A lone tryptophan sits in one of the helices that form this site on a helix-turn-helix transcriptional regulator from Hyphomicrobiales. The binder is a nanobody, numbered sequentially along its chain. Every structure and outcome here is computed, a model's estimate of binding rather than a measurement.

The target: MINGPQLRSARAWLNLSQDQVAEITGVAKRTIARIEAEATVPHERTLRDIQAALEALGVEFIVEGGVGTGIRIVKNPDR

The starting nanobody: QVQLVESGGGLVQAGGSLRLSCTASGYLLRGFTVAWYRQAPGKERELVAAITTGGSTNYADSVKGRFTISRDNTKNTVSLQMDSLKPEDTAVYYCNAELPLNGTPDSINFWGQGTQVTVSS

Modelled complex:
């Protein structure tokens, strides 16, 4: 499952606002902000929806030993 | 890449109607400006209609009054209603989803594979 630092890093790399992530995922902006701040324990579906949208935009989430440790930009969509 | 899927194309007689649909998997189109482009054989691809995240619409002069672009966020679709079709509307129609990047003029773009519309006389 992705974590707050990974979400924040992916969003910053893509130059997206929290509002834009909310719009493309269907997750409320305040929930995005709380996940990034690690101030909430989100439902698993919420994290999967966020992960799927960011993966579609070309992000890979790196997990080591069950813990999210980084991101990588695998492919940029057409720019 | 098969992240946008168009449907609704086909063969129709002049004066008829078709409704094209565009949908995405993995993300919600409500976060994108979505546009329909078309390309006839031997011609350049041209913008037909666009709808912004805020719901503002724009149309090519050649289709104004005949085509209507609309967004249904509950179905994650953007549609193009094409009425009063003419043989000149014959083309491959492409869906484009554009996500403007924050603080830059750049954007991320997704394209569908296209759907054929053929209008017979």
């Amino acid at each position: 499952m992705i974590n707050g630092p990974q979400l924040r890093s992916a969003r910053a790399w893509l130059n997206l606002s929290q509002d834009q992530v909310a719009e493309i995922t269907g997750v409320a902006k305040r929930t995005i902000a709380r996940i990034e701040a690690e101030a909430t324990v989100p439902h698993e579906r919420t994290l999967r929806d966020i992960q799927a949208a960011l993966e579609a935009l070309g992000v890979e989430f790196i997990v080591e030993g069950g813990v999210g440790t980084g991101i990588r930009i695998v492919k940029n969509p057409d720019r | 890449q098969v992240q946008l899927v168009e449907s609704g194309g086909g063969l129709v007689q002049a004066g008829g109607s078709l409704r094209l649909s565009c949908t995405a998997s993995g993300y919600l189109l409500r976060g994108f400006t979505v546009a329909w482009y078309r390309q006839a054989p031997g011609k350049e691809r041209e913008l037909v209609a666009a709808i912004t995240t805020g719901g503002s619409t724009n149309y090519a002069d050649s289709v104004k009054g005949r085509f209507t672009i609309s967004r249904d966020n509950t179905k994650n679709t953007v549609s193009l209603q094409m009425d009063s079709l003419k043989p000149e509307d014959t083309a491959v129609y492409y869906c484009n989803a554009e996500l403007p990047l924050n603080g830059t003029p750049d954007s991320i773009n997704f394209w569908g594979q296209g759907t054929q519309v053929t209008v017979s006389s």

At the outset, the nanobody's CDR1 lies against target residues Glu23 to Thr25, Ala53 and Ala56, while CDR3 reaches Asn15, Leu16, Gln20, Leu57 and the tail. Mutations always refer to the binder, and each step is compared with the incumbent, the best design so far.

What happens with p.Gly31Tyr + p.Pro100Gly? Predicted binding is sharply reduced, and no reliable pose emerges. Gly31 in CDR1 only grazes target Glu23 and Ile24, while Pro100 in CDR3 hydrogen-bonds through its backbone to target Gln20. Tyrosine may crowd one loop, or glycine loosen the other.

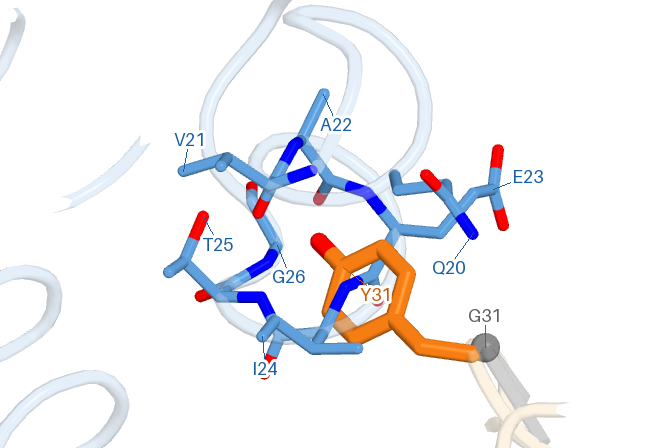
p.Gly31Tyr laid onto the earlier pose near target Glu23 and Ile24, with the old side chain gray, the new orange and target residues blue. Dashes in these pictures mark polar contacts in a single prediction; the discussion ignores those that don't recur across predictions.

How about p.Leu28Ile in CDR1? It is predicted to be severely damaging. Leu28 packs against target Ile24 and Thr25 and shares a backbone hydrogen bond with Ile24; the variant cannot be placed confidently. Isoleucine branches closer to the backbone, which may spoil that fit.

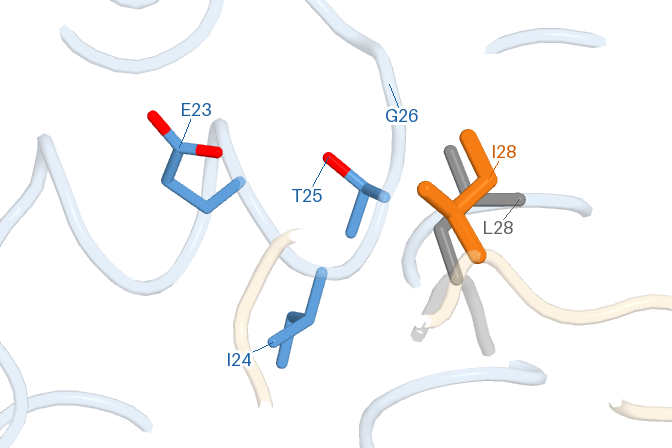
p.Leu28Ile beside target Ile24 and Thr25.

What does p.Leu101Glu + p.Asn109Arg do to CDR3? The pair is expected to reduce affinity. Leu101's faint contacts disappear, as does Asn109's hold on target Asp78, and neither new charge finds a steady partner. Binder Pro100 and Asn102 also release target Gln20, Asn15 and Leu16, suggesting that the loop shifts.

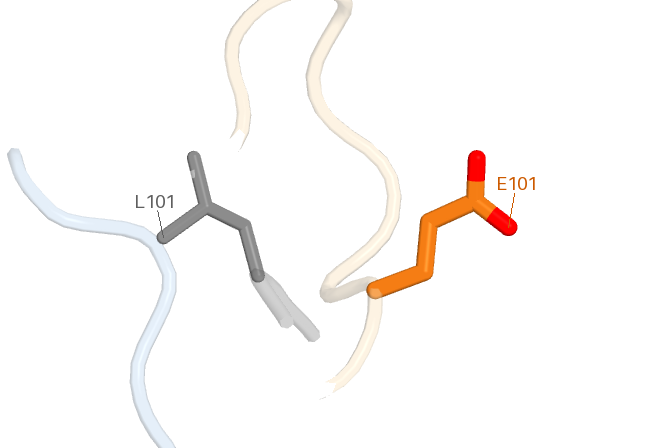
p.Leu101Glu, with the old binder laid onto the new pose and no target residue close enough to draw.

And p.Tyr27Asp + p.Phe110Ser? The modelled interface deteriorates badly, leaving no dependable pose. In the incumbent, Tyr27 covers target Ala53 and Ala56, and Phe110 rests on target Leu57. Small polar side chains probably suit these greasy surfaces poorly, though either mutation could be responsible.

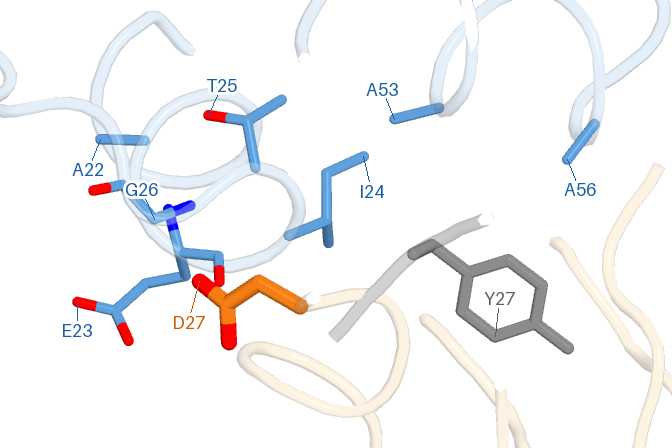
p.Tyr27Asp laid onto the earlier pose near target Ala53 and Ala56.

Where does p.Leu101Arg + p.Asn102Ile lead? Predicted binding is improved, and this becomes the incumbent. Arg101 hydrogen-bonds to the backbone of target Leu14, which leucine only brushed. Ile102 keeps the backbone bond to target Asn15 and extends its packing from Leu16 to Asn15 and Ser17. Together these seem to outweigh losing Ile108's contact with target Leu57 and Asn109's bond to target Asp78.

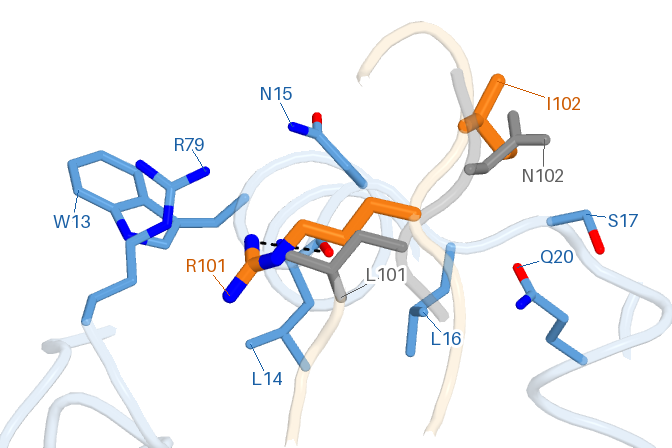
p.Leu101Arg + p.Asn102Ile beside target Leu14, Asn15, Leu16 and Ser17.

What of p.Leu99Ile in CDR3? The variant is a poorer predicted binder. Both side chains pack against target Leu16 and Gln20, so the contacts do not explain the loss.

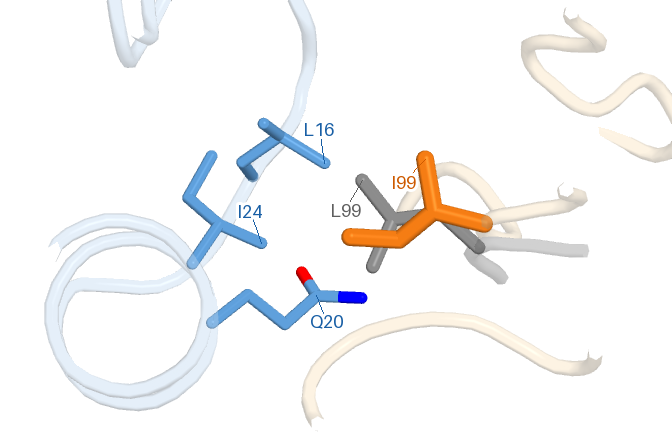
p.Leu99Ile with target Leu16, Gln20 and Ile24.

Suppose we make p.Arg101Leu + p.Ile102Asp? Predicted binding is reduced. The hydrogen bond to target Leu14 goes, and Asp102 retains the backbone bond to Asn15 but packs only on Leu16. Binder Leu99 also leaves target Gln20, and Asn109's restored bond to target Asp78 apparently cannot compensate.

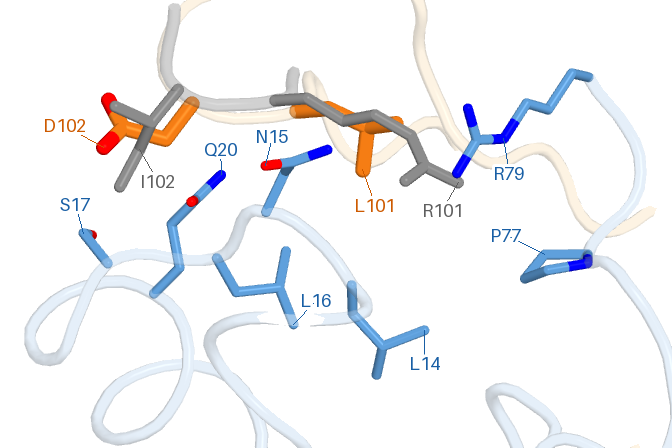
p.Arg101Leu + p.Ile102Asp near target Leu14 to Ser17.

How does p.Ile102Ser + p.Thr104Ala fare? The modelled interface deteriorates. Ser102 has a hydrogen bond to target Asn15 but none of isoleucine's packing, and Ala104 loses threonine's glancing contact there. Binder Arg101 gains target Leu16 while Leu99 loses Gln20. Lost hydrophobic bulk at 102 is a plausible cause.

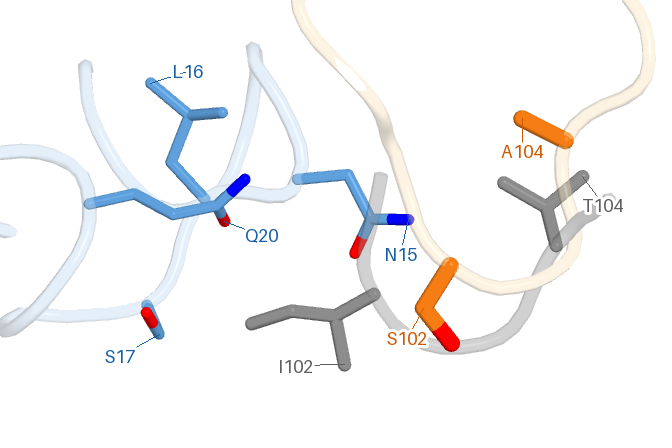
p.Ile102Ser + p.Thr104Ala near target Asn15, Leu16 and Ser17.

What follows from p.Pro100Lys? It is predicted to be tolerated, with no gain, so the incumbent stays. The hydrogen bond to target Gln20 comes from the binder's backbone, which lysine supplies equally well.

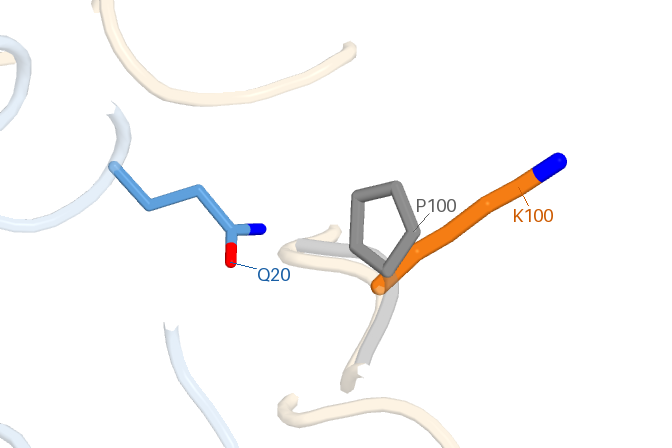
p.Pro100Lys next to target Gln20.

And p.Phe110Tyr, at the end of CDR3? It is expected to reduce affinity. Tyrosine still packs on target Leu57 and even adds a hydrogen bond to its backbone. Perhaps that bond fails to repay the cost of taking a hydroxyl out of water.

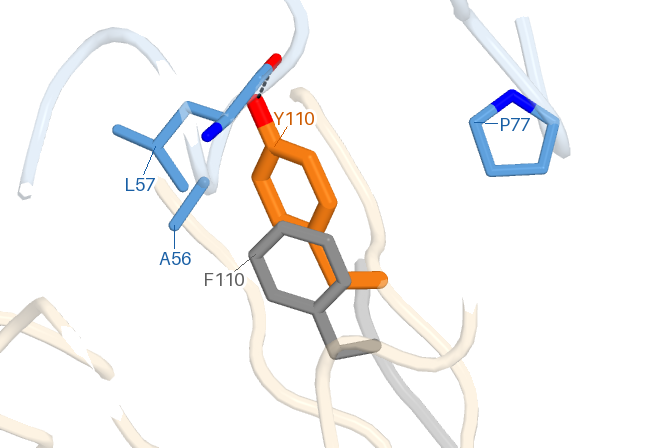
p.Phe110Tyr with target Ala56, Leu57 and Pro77.

What about p.Leu99His + p.Phe110Tyr? This is a far poorer predicted binder, with no trustworthy pose. Tyr110 alone costs less, which implicates His99, at least in this pairing. Its polar ring may sit badly where leucine meets target Leu16 and Gln20.

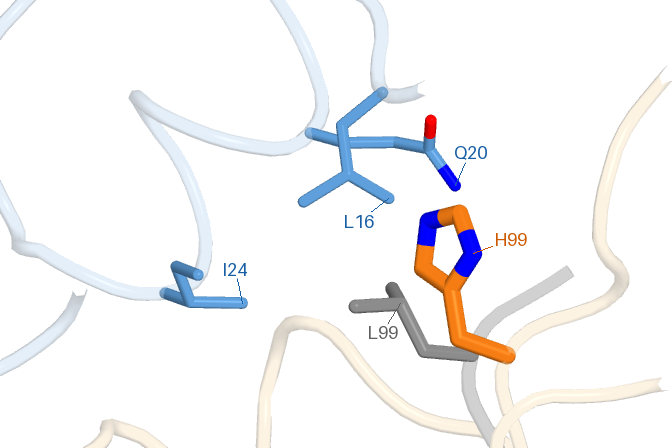
p.Leu99His laid onto the earlier pose by target Leu16, Gln20 and Ile24.

How does p.Leu99Ile + p.Phe110Leu compare? The combination is predicted to be advantageous and takes over as incumbent. Both positions keep their partners, and binder Phe32 now reaches target Leu57 as well as Ile24. Since Ile99 alone is unfavorable, Leu110 makes the difference in this background, perhaps by leaving room for Phe32.

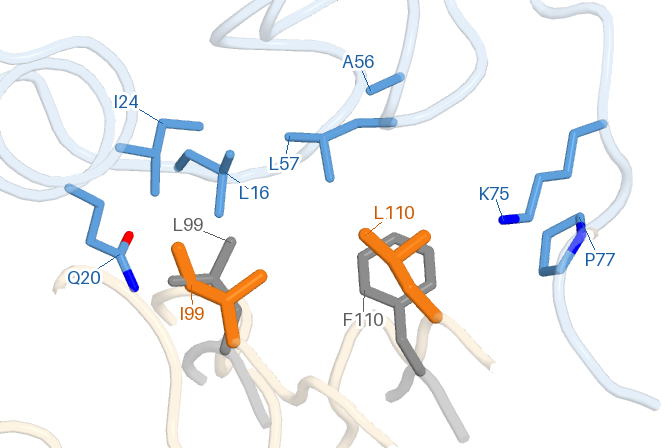
p.Leu99Ile + p.Phe110Leu with target Leu16, Gln20, Ile24 and Leu57.

What comes of p.Phe32Leu + p.Ile108Met? Predicted binding falls steeply, and the pose becomes uncertain. The incumbent's Phe32 spans target Ile24 and Leu57, while Ile108 packs on target Leu14. Leucine may be too short or methionine too flexible; this step cannot say which.

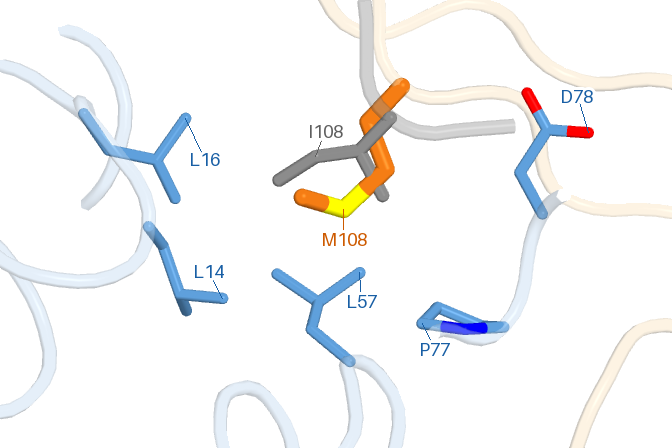
p.Ile108Met near target Leu14, Leu16 and Leu57.

And p.Gly31Ser in CDR1? It is expected to reduce affinity greatly, and no convincing pose remains. Glycine hardly touches target Glu23 and Ile24, so lost contacts explain little. The loop may need glycine's backbone freedom or lack space for a side chain, which would also fit the tyrosine result.

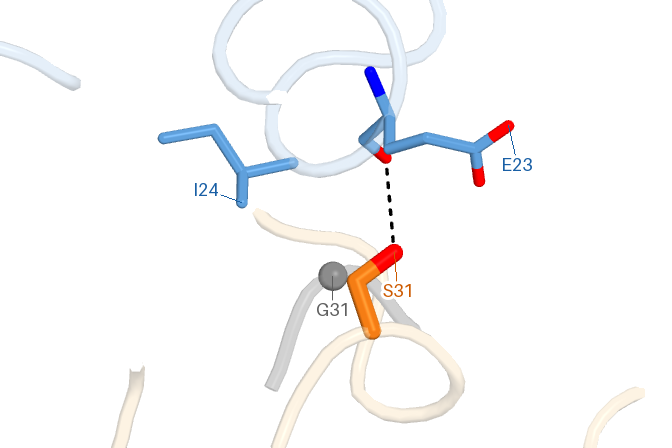
p.Gly31Ser beside target Glu23 and Ile24.

What do we get from p.Leu28His + p.Arg101Ser? The modelled interface deteriorates drastically, and the binder has no settled placement. Leu28's fit against target Ile24 and Thr25 and Arg101's reach to target Leu14 and Asn15 are disturbed together. Position 28 is already known to be sensitive, but the blame cannot be divided.

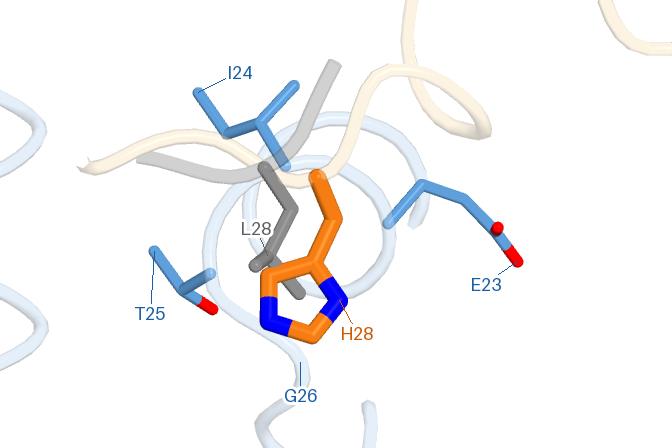
p.Leu28His near target Ile24 and Thr25.

Does p.Asp106Ser in CDR3 matter? It is expected to enhance affinity, and the incumbent now carries it. Neither residue steadily touches the target, yet binder Ile102 gains another hydrogen bond to target Asn15. The effect is presumably indirect, through the loop's shape or charge.

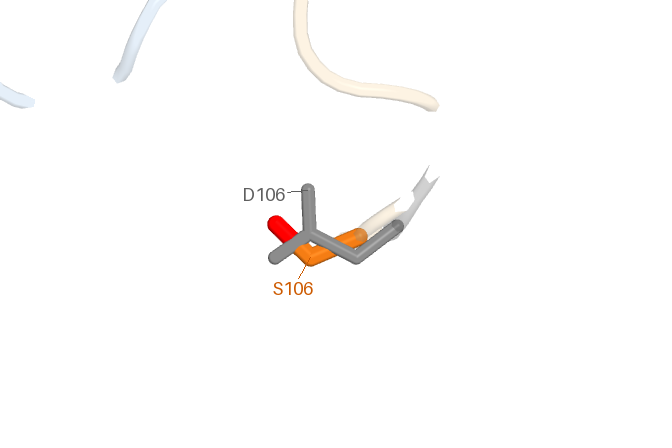
p.Asp106Ser, with no target residue near enough to draw.

What is the effect of p.Thr52Asp + p.Pro105Ser? Predicted binding is essentially unchanged, and neither mutation is kept. Position 52 in CDR2 and position 105 in CDR3 make no lasting contact with the target, before or after.

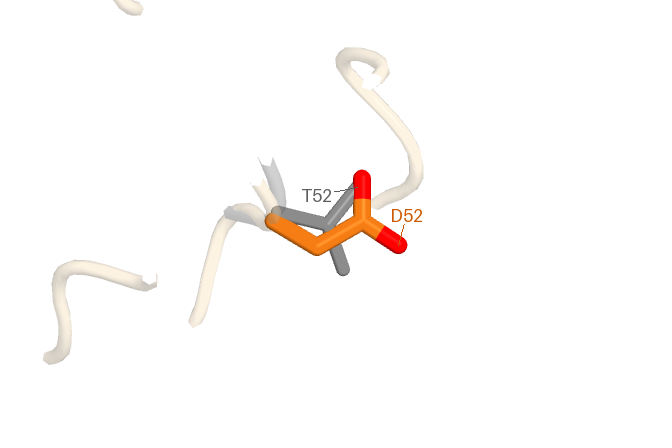
p.Thr52Asp, too far from the target for any of its residues to appear.

And p.Thr52Asp + p.Thr104Gly? This pair is predicted to be highly damaging. Gly104 only skims target Asn15, but Ile102 loses its packing and backbone-to-backbone bond there, and Ile99 leaves target Gln20, although Ile108 gains target Leu16 and Leu57. Asp52 is tolerated in the previous pairing, so suspicion falls on glycine loosening CDR3.

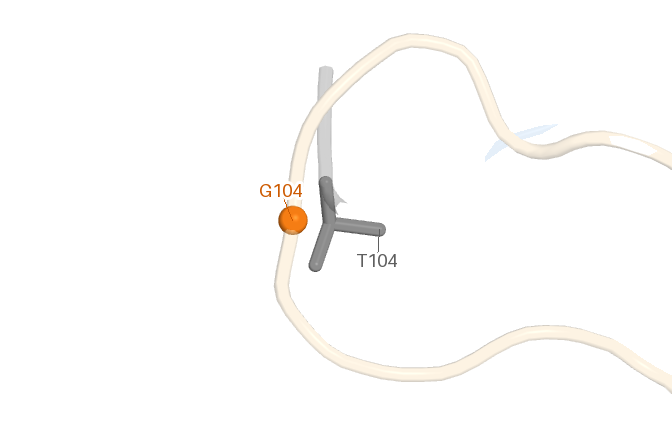
p.Thr104Gly, with no target residue within drawing range.

How about p.Gly26Ser + p.Leu110Gly? The variant is a much poorer predicted binder, lacking a credible pose. Gly26 shares a backbone hydrogen bond with target Ala53, which serine might strain, and glycine at 110 removes the side chain that covers target Leu57. Either could account for the loss.

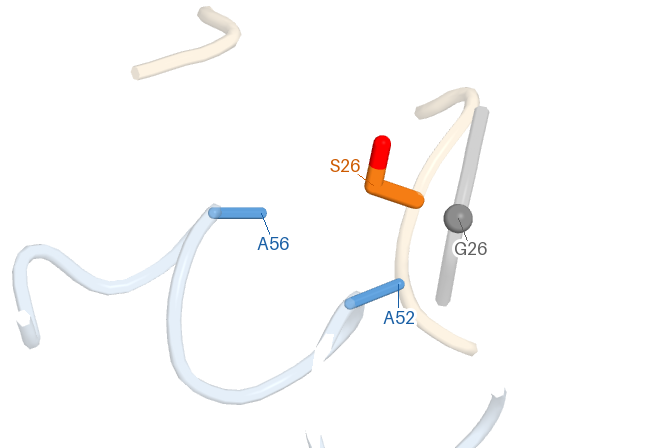
p.Gly26Ser near target Ala52 and Ala56.

The best design overall carries p.Leu99Ile + p.Leu101Arg + p.Asn102Ile + p.Asp106Ser + p.Phe110Leu, all in CDR3. It is a far better predicted binder than the start, and its interface is modelled with confidence.

Its sequence: QVQLVESGGGLVQAGGSLRLSCTASGYLLRGFTVAWYRQAPGKERELVAAITTGGSTNYADSVKGRFTISRDNTKNTVSLQMDSLKPEDTAVYYCNAEIPRIGTPSSINLWGQGTQVTVSS

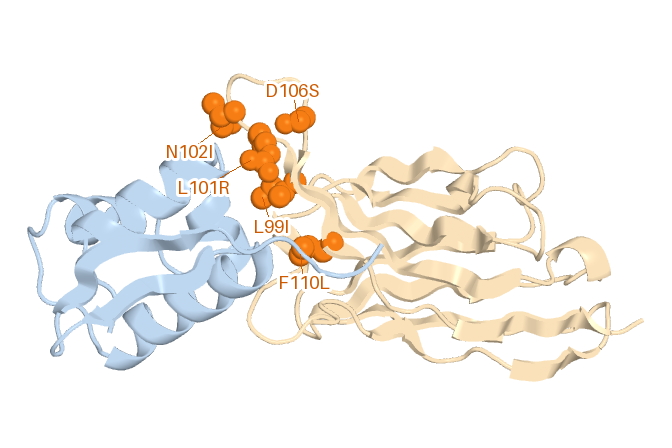
The whole final complex, target pale blue and binder pale orange, with side chains that differ from the start as orange spheres.

What, then, does this target want? The predictions favor keeping CDR1 intact: Gly26 bonded to target Ala53, Tyr27 over Ala53 and Ala56, Leu28 against Ile24 and Thr25, Arg30 in a salt bridge with Glu23, and Phe32 across Ile24 and Leu57. Of these, only Leu28 is tested alone, and even isoleucine is disfavored there, as is serine in place of neighboring Gly31.

In CDR3, they favor an aliphatic residue at 99 against target Leu16 and Gln20, with isoleucine helpful only in the pairing with Leu110, which covers target Leu57. Arg101 and Ile102 together hold the target from Leu14 to Ser17, Ile108 adds packing on Leu14, and serine is preferred to aspartate at 106. Position 100 contributes its backbone and accepts proline or lysine. The predictions argue against polar substitutes at 99, 102 and 110 and new glycines in CDR3, though most of that evidence comes from paired mutations.